Researcher: The target is the pyruvate carboxyltransferase domain of homocitrate synthase from Pyrococcus horikoshii.

Target sequence: MILDSTLREGEQTPGVNYSPEQRLRIALALDEIGVDFIEVGHPAVSKDVFIGIKLIASQDLNANLLAHSRALLEDIDYVIQADVEWVGIFFCLSNACLRKRFRMSLSQALERISKAIEYAKDHGLKVRFTPEDTTRTEWENLRRAIELAKELKVDRISVADTTGGTHPLRFYTLVKKVVNFGIPVNVHCHNDLGLALANAIMGIEGGATVVDATVNGLGERAGIVDLAQIVTVLYYHYGVKKYRLDKLY

Starting minibinder: GRRSRRRRRRQREERRRQLRPLANKLLAFTAEARRQGEDPREGANGRVWDRIMDEIEEEIARPVD

Computed backbone of the complex, before any changes:
């Protein structure tokens, strides 16, 4: 399966800011391609983003709609108000993030994550949890967070190569360890070293069932997996024929 | 609980049903402007754009039971 993040990861590209109409048109085009998920934006960011997301949610699209959210009840409220059924909750759990950015213990971070996930689930949302910067997060911290996510019945976990620097064999190993917890897995691979597609393939081989991509690989820094490329890989190497590449042009 | 989730689902579906015609109006307007080789946000088109966006914002702000 494919998640397209052109409307969220792609908007993190300097100089990219979609009007509500542009956001809606892009979502409609992505749905025609047949992507399984559309990450529609971060509705707490601005009024225009929120309006655009609500316009998308008003349509009868085939794709699952997912909105980005911090582990804050306020952000989750915006997802609920935007009428989106999936929330992607992210939090950075590396020791560096906990000590320097958040100034909290792992236990305190897990409590905040638990409250956010419980709140989202109580309001009927499906939850994807993302440990931001997964490939540089200590395994003990990841293990505890994923065990909590499993207890709380989180619907998907995302494994992120946030720096784009992870060797494909190490990425495979990490994804396989996360998949062994039994929660369905996304992979979100940045392309800073030209390894995003290789890491996506290693993610699939490790048992991930969704690859995150954007149109032309649009995203922060060097971007992420190019949608056309992953569709082509799925066709040639995995026999997946459902995606309509001709709708990109 | 369960009764609360059913109420929220019905409210969401009603909001979607009310907003969809306005979303389609915006799409139809911008498609026509582009077919004429015009920018949908400039000149006389910009005034129509602003009016449609005002309608959308008013519908979003409208209370739902």
């Amino acid at each position: 399966m494919i998640l397209d993040s052109t409307l969220r990861e792609g908007e993190q590209t300097p100089g990219v800011n979609y009007s509500p109409e542009q956001r809606l048109r892009i979502a409609l085009a992505l749905d025609e391609i047949g992507v399984d998920f559309i990450e529609v934006g971060h509705p707490a960011v601005s009024k225009d983003v929120f309006i655009g997301i609500k316009l998308i949610a008003s349509q009868d699209l085939n794709a699952n709609l997912l909105a980005h959210s911090r582990a804050l009840l306020e952000d989750i409220d915006y997802v609920i108000q935007a009428d989106v059924e999936w929330v992607g909750i992210f939090f950075c759990l590396s020791n560096a993030c906990l000590r320097k950015r958040f100034r909290m213990s792992l236990s305190q971070a897990l409590e905040r994550i638990s409250k956010a996930i419980e709140y989202a689930k109580d309001h009927g949302l499906k939850v994807r949890f993302t440990p931001e910067d997964t490939t540089r997060t200590e395994w003990e911290n990841l293990r505890r967070a994923i065990e909590l996510a499993k207890e709380l019945k989180v619907d998907r976990i995302s494994v992120a190569d946030t720096t784009g620097g992870t060797h494909p064999l190490r990425f495979y190993t990490l994804v396989k360890k996360v998949v062994n917890f039994g929660i369905p897995v996304n992979v979100h691979c940045h392309n800073d070293l030209g390894l995003a597609l290789a890491n996506a393939i290693m993610g699939i081989e490790g048992g991930a069932t969704v690859v995150d991509a954007t149109v032309n690989g649009l995203g922060e820094r060097a971007g992420i997996v190019d949608l056309a490329q992953i569709v082509t890989v799925l066709y040639y190497h995995y026999g997946v024929k459902k995606y309509r590449l001709d709708k990109l042009y | 609980g369960r009764r609360s989730r059913r109420r929220r689902r019905r409210q969401r579906e009603e909001r979607r049903r009310q907003l969809r015609p306005l979303a389609n109006k915006l799409l139809a307007f911008t498609a026509e402007a582009r077919r004429q080789g015009e920018d949908p946000r400039e000149g006389a088109n910009g005034r129509v754009w602003d009016r449609i966006m005002d309608e959308i914002e008013e519908e979003i702000a409208r209370p739902v039971d």

Modeller: All the structures and binding effects discussed here come from computation, not measurement.

Researcher: Binder R5 grazes target D122, R41 grazes target S19, and R9 has no lasting contact. Would a design with R5P, R9I and R41E bind better or worse than our reference, the starting sequence?

Modeller: Neither; it is predicted to bind about the same, so the reference stays. P5 and I9 have no steady partner and E41 only brushes target S19, suggesting that these positions contribute little here.

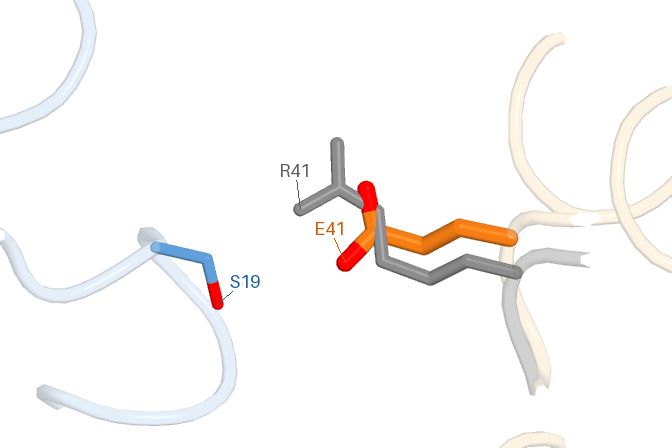
R41E beside target S19, with the old side chain gray, the new one orange and the target's residues blue. Each close-up shows one of several predicted models, with close polar atoms joined by dashes; a bond that most other predictions lack is treated as absent in the text.

Researcher: Binder R8 rests against target H123, and L26 against target E21. How would binding shift with R8H and L26N?

Modeller: It would likely weaken greatly. No reliable bound arrangement emerges, so the new contacts are unknown. Losing leucine's nonpolar surface may matter, but either change could be responsible.

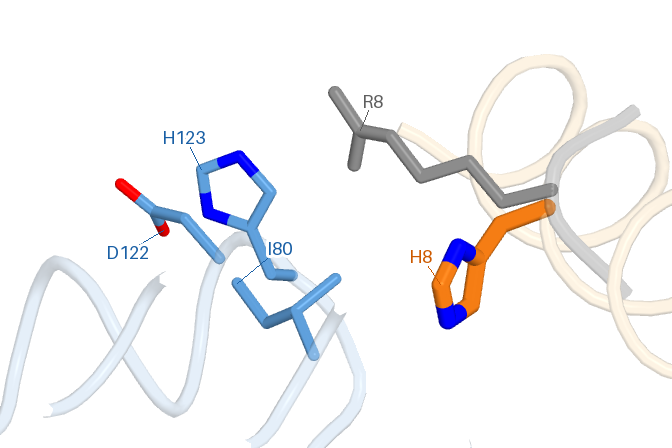
R8H with target I80, D122 and H123.

Researcher: Binder L27 meets target L24 and L28, while R34 forms a salt bridge with target E21 and lies against the like-charged R25. Do L27V and R34W leave the target bound more firmly?

Modeller: No, far less firmly in the prediction, with no dependable placement. Valine may fall short of the target's leucines, and tryptophan cannot replace the salt bridge.

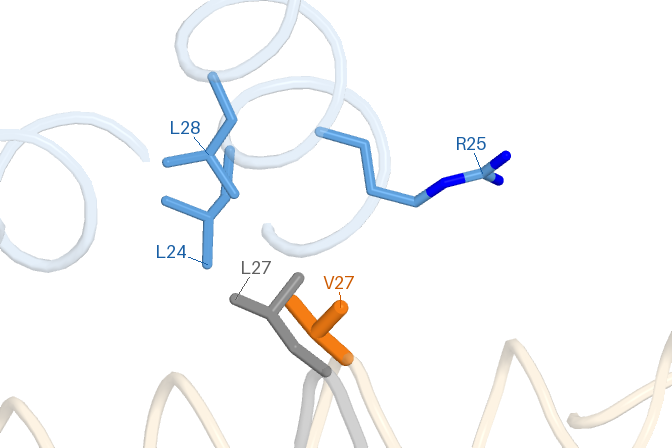
L27V with target L24, R25 and L28.

Researcher: Binder W49 lies against target S19 and E21; D50 has no stable contact. Do W49Y and D50N make the binder stick better?

Modeller: No, predicted binding stays roughly where it was, and neither is kept. The smaller Y49 ring still meets target E21, though no longer S19.

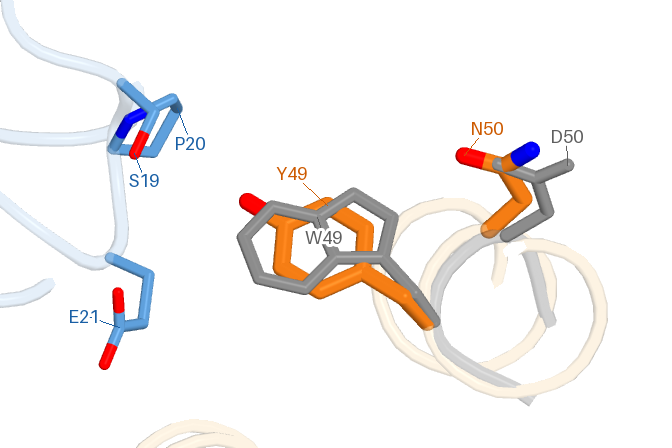
W49Y and D50N with target S19, P20 and E21.

Researcher: Binder L26 and W49 both touch target E21. Where does a design with L26H and W49H land relative to the reference?

Modeller: Far below it, with no trustworthy complex predicted. Histidine is more polar than either original residue, so this patch may need more hydrophobic cover.

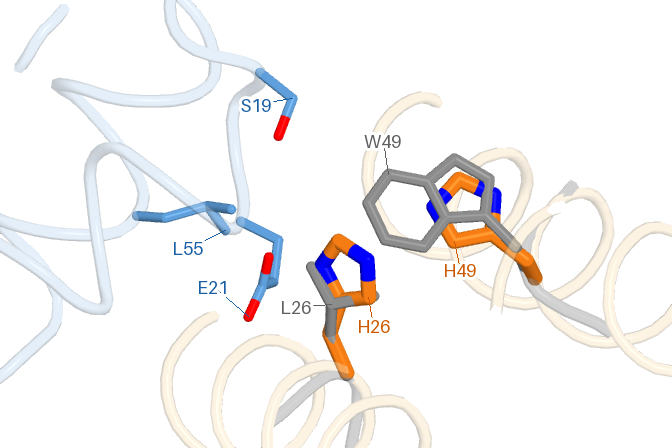
L26H and W49H with target S19, E21 and L55.

Researcher: Evaluate W49Y, at the position touching target S19 and E21, with D65N, at the binder's uninvolved tip: better, worse or equivalent?

Modeller: A better binder by prediction, and the new reference. Y49 keeps target E21, and N65 finds no partner. Since W49Y brings no gain alongside D50N, the accompanying change seems to matter, but the contacts don't explain how.

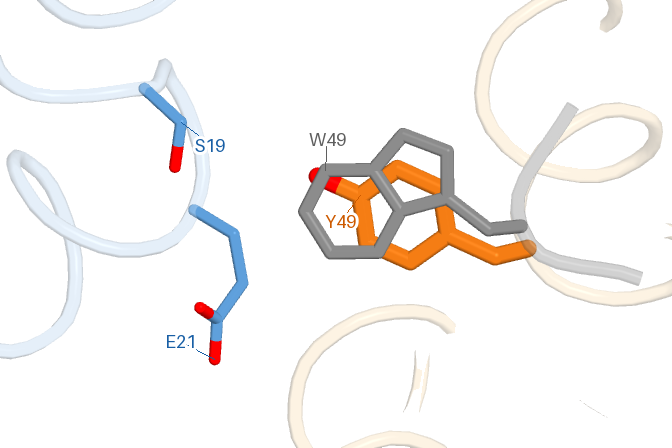
W49Y with target S19 and E21.

Researcher: Binder R8 now touches target H123 and hydrogen-bonds to the D122 backbone. R41 skims target S19, and R2 is unengaged. Would R2P, R8L and R41E bind better or worse?

Modeller: Slightly better in the model, and all three carry forward. L8 leans on target H123, while E41 hydrogen-bonds to target S19 despite the like-charged E21 nearby. That bond may help, though it is absent from the earlier R41E design.

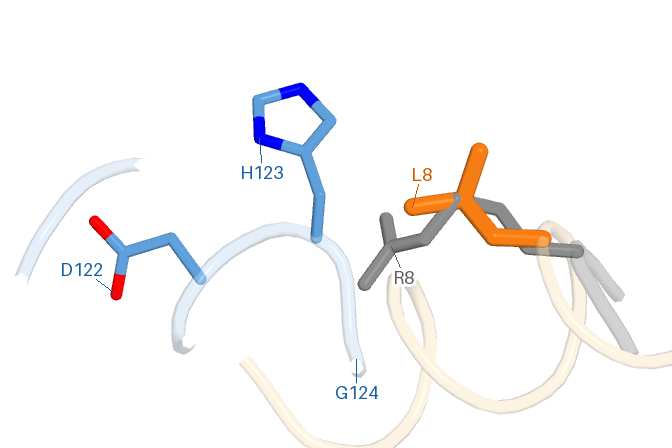
R8L with target D122, H123 and G124.

Researcher: Binder R12 contacts target D83, and R20 lies along target S58, hydrogen-bonding to its backbone. How would binding shift with R12K and R20H?

Modeller: It would likely weaken sharply. K12 bonds to target D83's backbone and pairs with E85, while H20 bonds to target S58 and Q59. Binder L8 loses target H123, but the contacts hardly explain so large a drop.

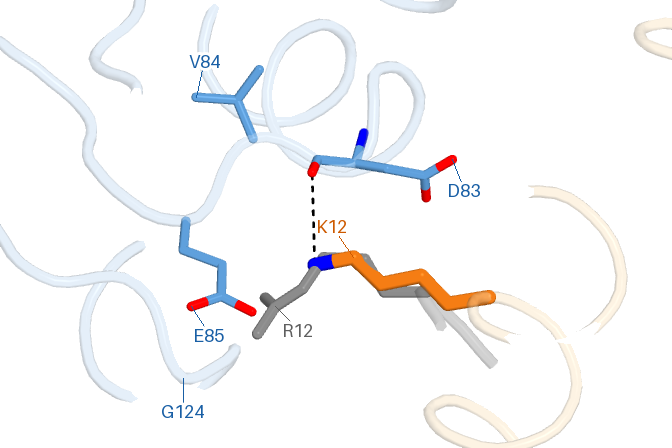
R12K with target D83, V84, E85 and G124.

Researcher: Binder R20 holds target S58, and I60 sits against target I51 and K54. Is the target bound more firmly with R20Q and I60Q?

Modeller: No, the computed binding is much weaker. Q20 only skims target S58, Q59 and D60. Q60 keeps its neighbours and bonds to target I51's backbone. Losing the S58 hydrogen bond, or placing an amide against nonpolar I51, could be the cost.

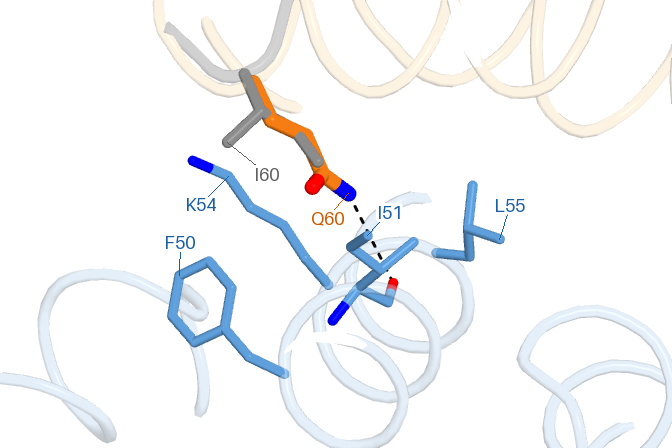
I60Q with target F50, I51, K54 and L55.

Researcher: Binder E57 touches target I51 and forms a salt bridge with K47; binder R6 and R47 have no regular partners. Do R6A, R47E and E57M improve binding?

Modeller: No, it is expected to stay roughly level, so the reference stands. M57 still lies against target K47 and I51, so nonpolar contact may make up for the lost charge pair.

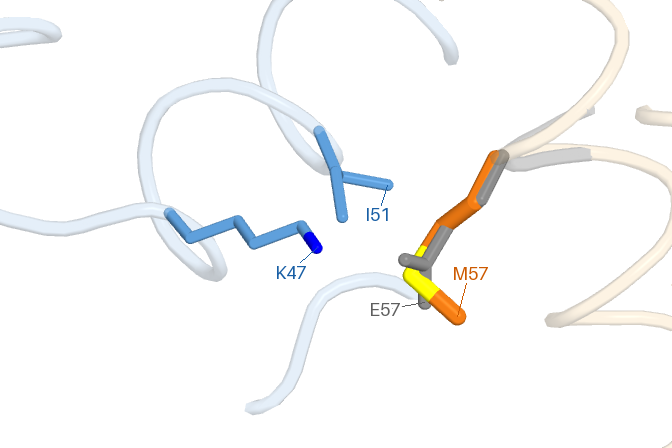
E57M with target K47 and I51.

Researcher: Binder L8 meets target H123, R15 pairs with target D83 near K54, and E57 pairs with target K47. Where does a design with L8Q, R15Q and E57W land?

Modeller: Below the reference, as modelled. Q8 loses its contact, Q15 hydrogen-bonds to target K54, and W57 rests on target K47 and I51. Since the K47 salt bridge appears dispensable, losing D83 or H123 may matter more, though tryptophan's bulk could also hurt.

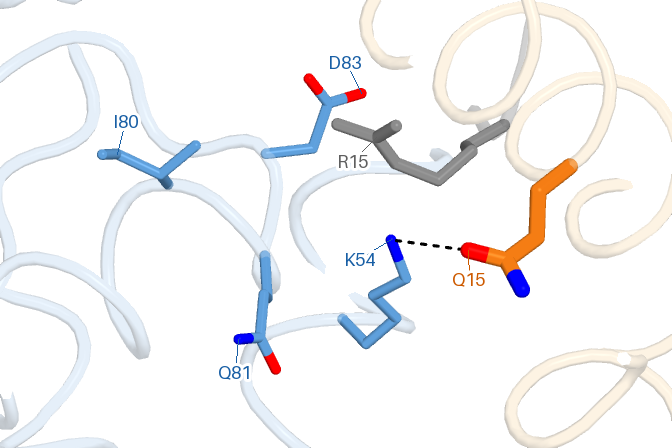
R15Q with target K54, I80, Q81 and D83.

Researcher: Binder L8 touches target H123, while A31 has no consistent contact. Evaluate L8R with A31R: better, worse or equivalent?

Modeller: Equivalent in the prediction, and not adopted. R8 keeps target H123 and regains the D122 backbone bond; R31 finds no partner. Position 8 seems to accept either leucine or arginine's long stem.

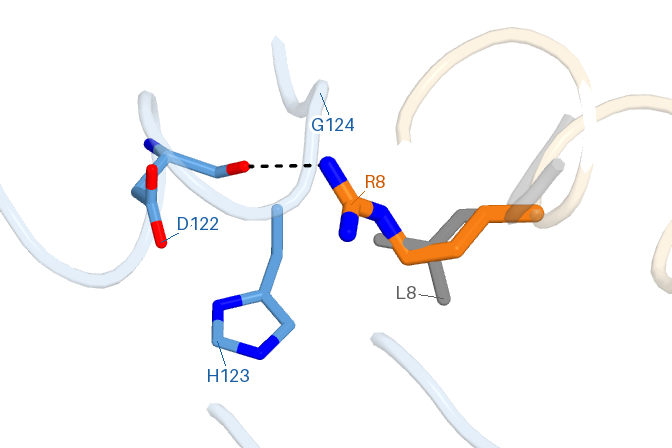
L8R with target D122, H123 and G124.

Researcher: Would L8Q and R20N, replacing the residues against target H123 and S58, give better or worse binding?

Modeller: Far worse, by prediction. Q8 scarcely reaches target H123. N20 keeps the backbone bond to target S58 but no longer lies snugly against it, so that bond alone may be insufficient. L8Q could share the blame.

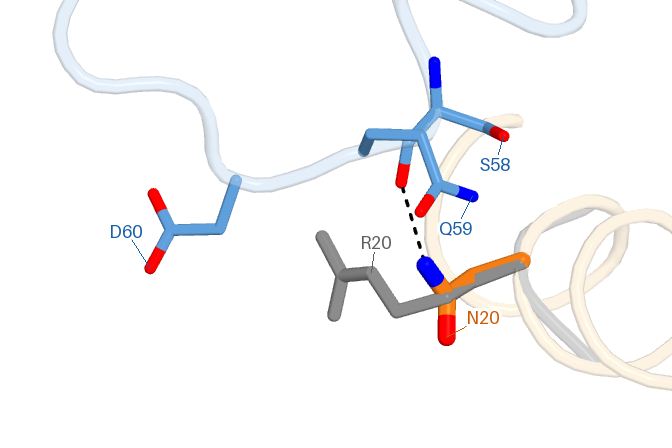
R20N with target S58, Q59 and D60.

Researcher: Binder R16 bonds to the backbones of target A57 and D83, touches S58 and pairs with E85. Binder M53 meets target P20. How would binding shift with R16Y and M53Y?

Modeller: It would probably fall steeply, and no convincing bound structure appears. Tyrosine cannot reproduce arginine's charged network, which is a plausible cause, although a ring at position 53 might also fit poorly.

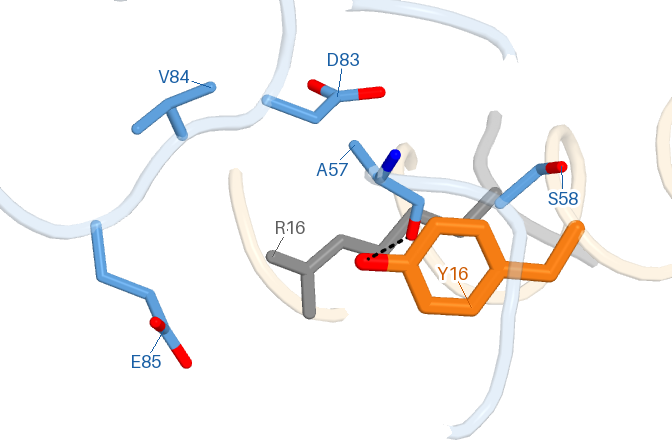
R16Y with target A57, S58, D83, V84 and E85.

Researcher: Binder R9 and A31 both lack steady contacts. Do R9I and A31S leave the target held more firmly?

Modeller: Yes, slightly more firmly in the model, making this the reference. I9 settles against target G124, and the S31 hydroxyl bonds to target R25. Binder R12 also gains contact with target V84 and a bond to the G124 backbone. Either change may contribute, though the earlier design containing R9I shows no gain.

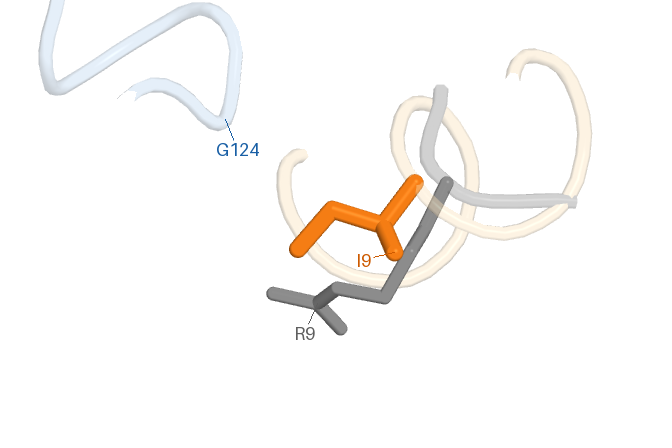
R9I with target G124.

Researcher: Binder R5 rests on target G124, and N45 is unengaged. Do R5P and N45A make the binder stick better?

Modeller: No, computed binding hardly moves, so neither is retained. P5 still meets target G124 and A45 stays unengaged. The G124 contact apparently needs no charge.

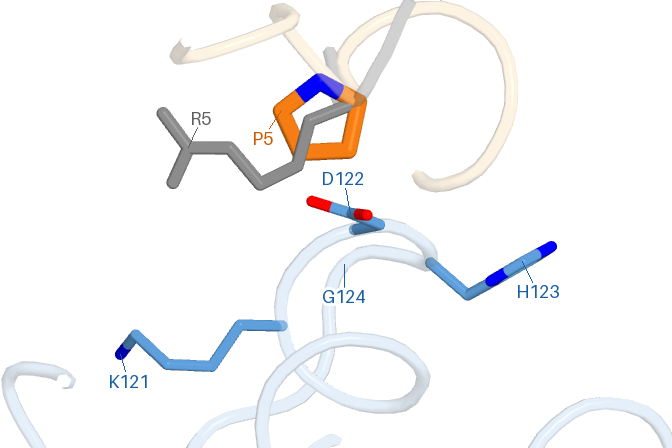
R5P with target K121, D122, H123 and G124.

Researcher: Binder M53 touches target P20; binder Q11 and R47 hold nothing steadily. Where does a design with Q11R, R47E and M53L land?

Modeller: On par in the prediction, leaving the reference unchanged. None of the new residues makes a lasting contact, suggesting that the contact with target P20 is dispensable.

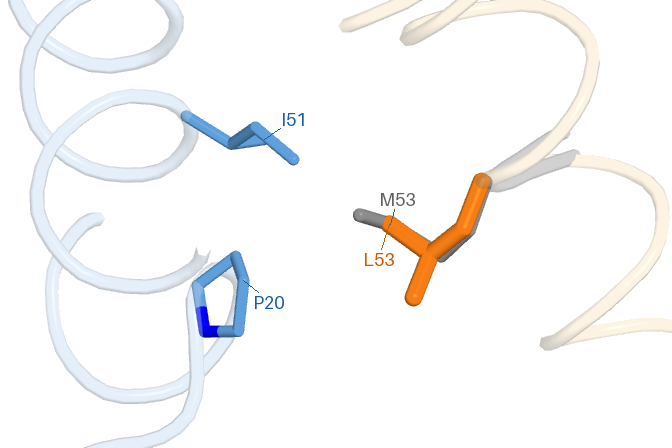
M53L with target P20 and I51.

Researcher: Binder R12 spans target D83 to E85 and bonds to the V84 and G124 backbones. Binder T30 hydrogen-bonds to target E21 and R25. Evaluate R12N with T30N: better, worse or equivalent?

Modeller: A much worse binder, as predicted. N12 touches target D83 and bonds to the I80 backbone instead, while N30 keeps target E21 but loses R25. Binder L8 and I9 also lose their contacts. Asparagine probably lacks arginine's reach, but the two changes are not separated.

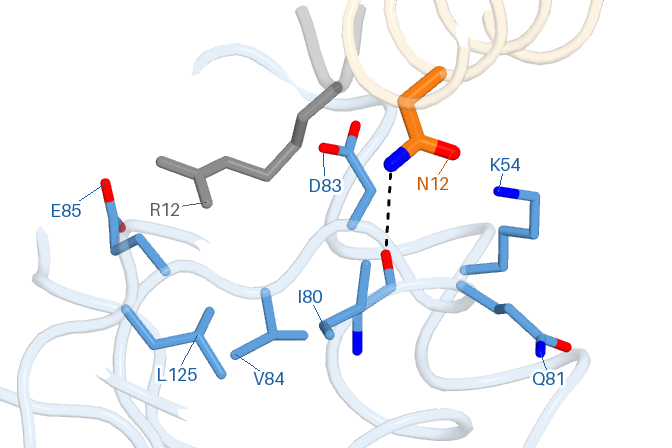
R12N with target I80, D83, V84 and E85.

Researcher: Which design is best overall?

Modeller: The one carrying R2P, R8L, R9I, A31S, R41E, W49Y and D65N. It is predicted to bind far better than the start, with a confidently modelled interface.

Final sequence: GPRSRRRLIRQREERRRQLRPLANKLLAFTSEARRQGEDPEEGANGRVYDRIMDEIEEEIARPVN

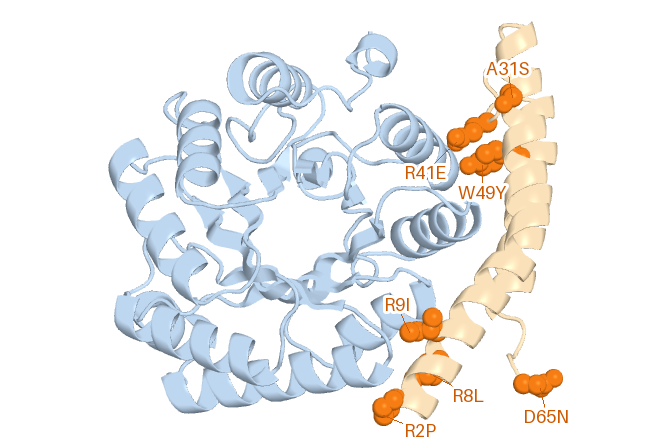
The whole final complex, with the target pale blue, the binder pale orange and side chains that differ from the start as orange spheres.

Researcher: What does this target want from a binder?

Modeller: The predictions favor arginines on the binder's first helix at 12, 15, 16 and 20. Their length and positive charge suit target D83 and E85 and the backbone around A57, S58 and V84. They also favor keeping nonpolar contacts: binder L19 and I56 on target L55, L27 on target L24 and L28, and I60 on target I51, although positions 19 and 56 are never varied.

Around target E21 and R25, the favored binder combines L26 and tyrosine or tryptophan at 49 with small hydroxyl residues at 30 and 31 and a salt bridge from R34. Leucine or arginine suits position 8, while 5, 53 and 57 tolerate some substitution.

The predictions disfavor designs that replace those central arginines, even with lysine at 12, shorten L27, or put histidine or amide side chains at 8, 26 or 60. Because every design combines changes, these preferences for individual positions remain inferences.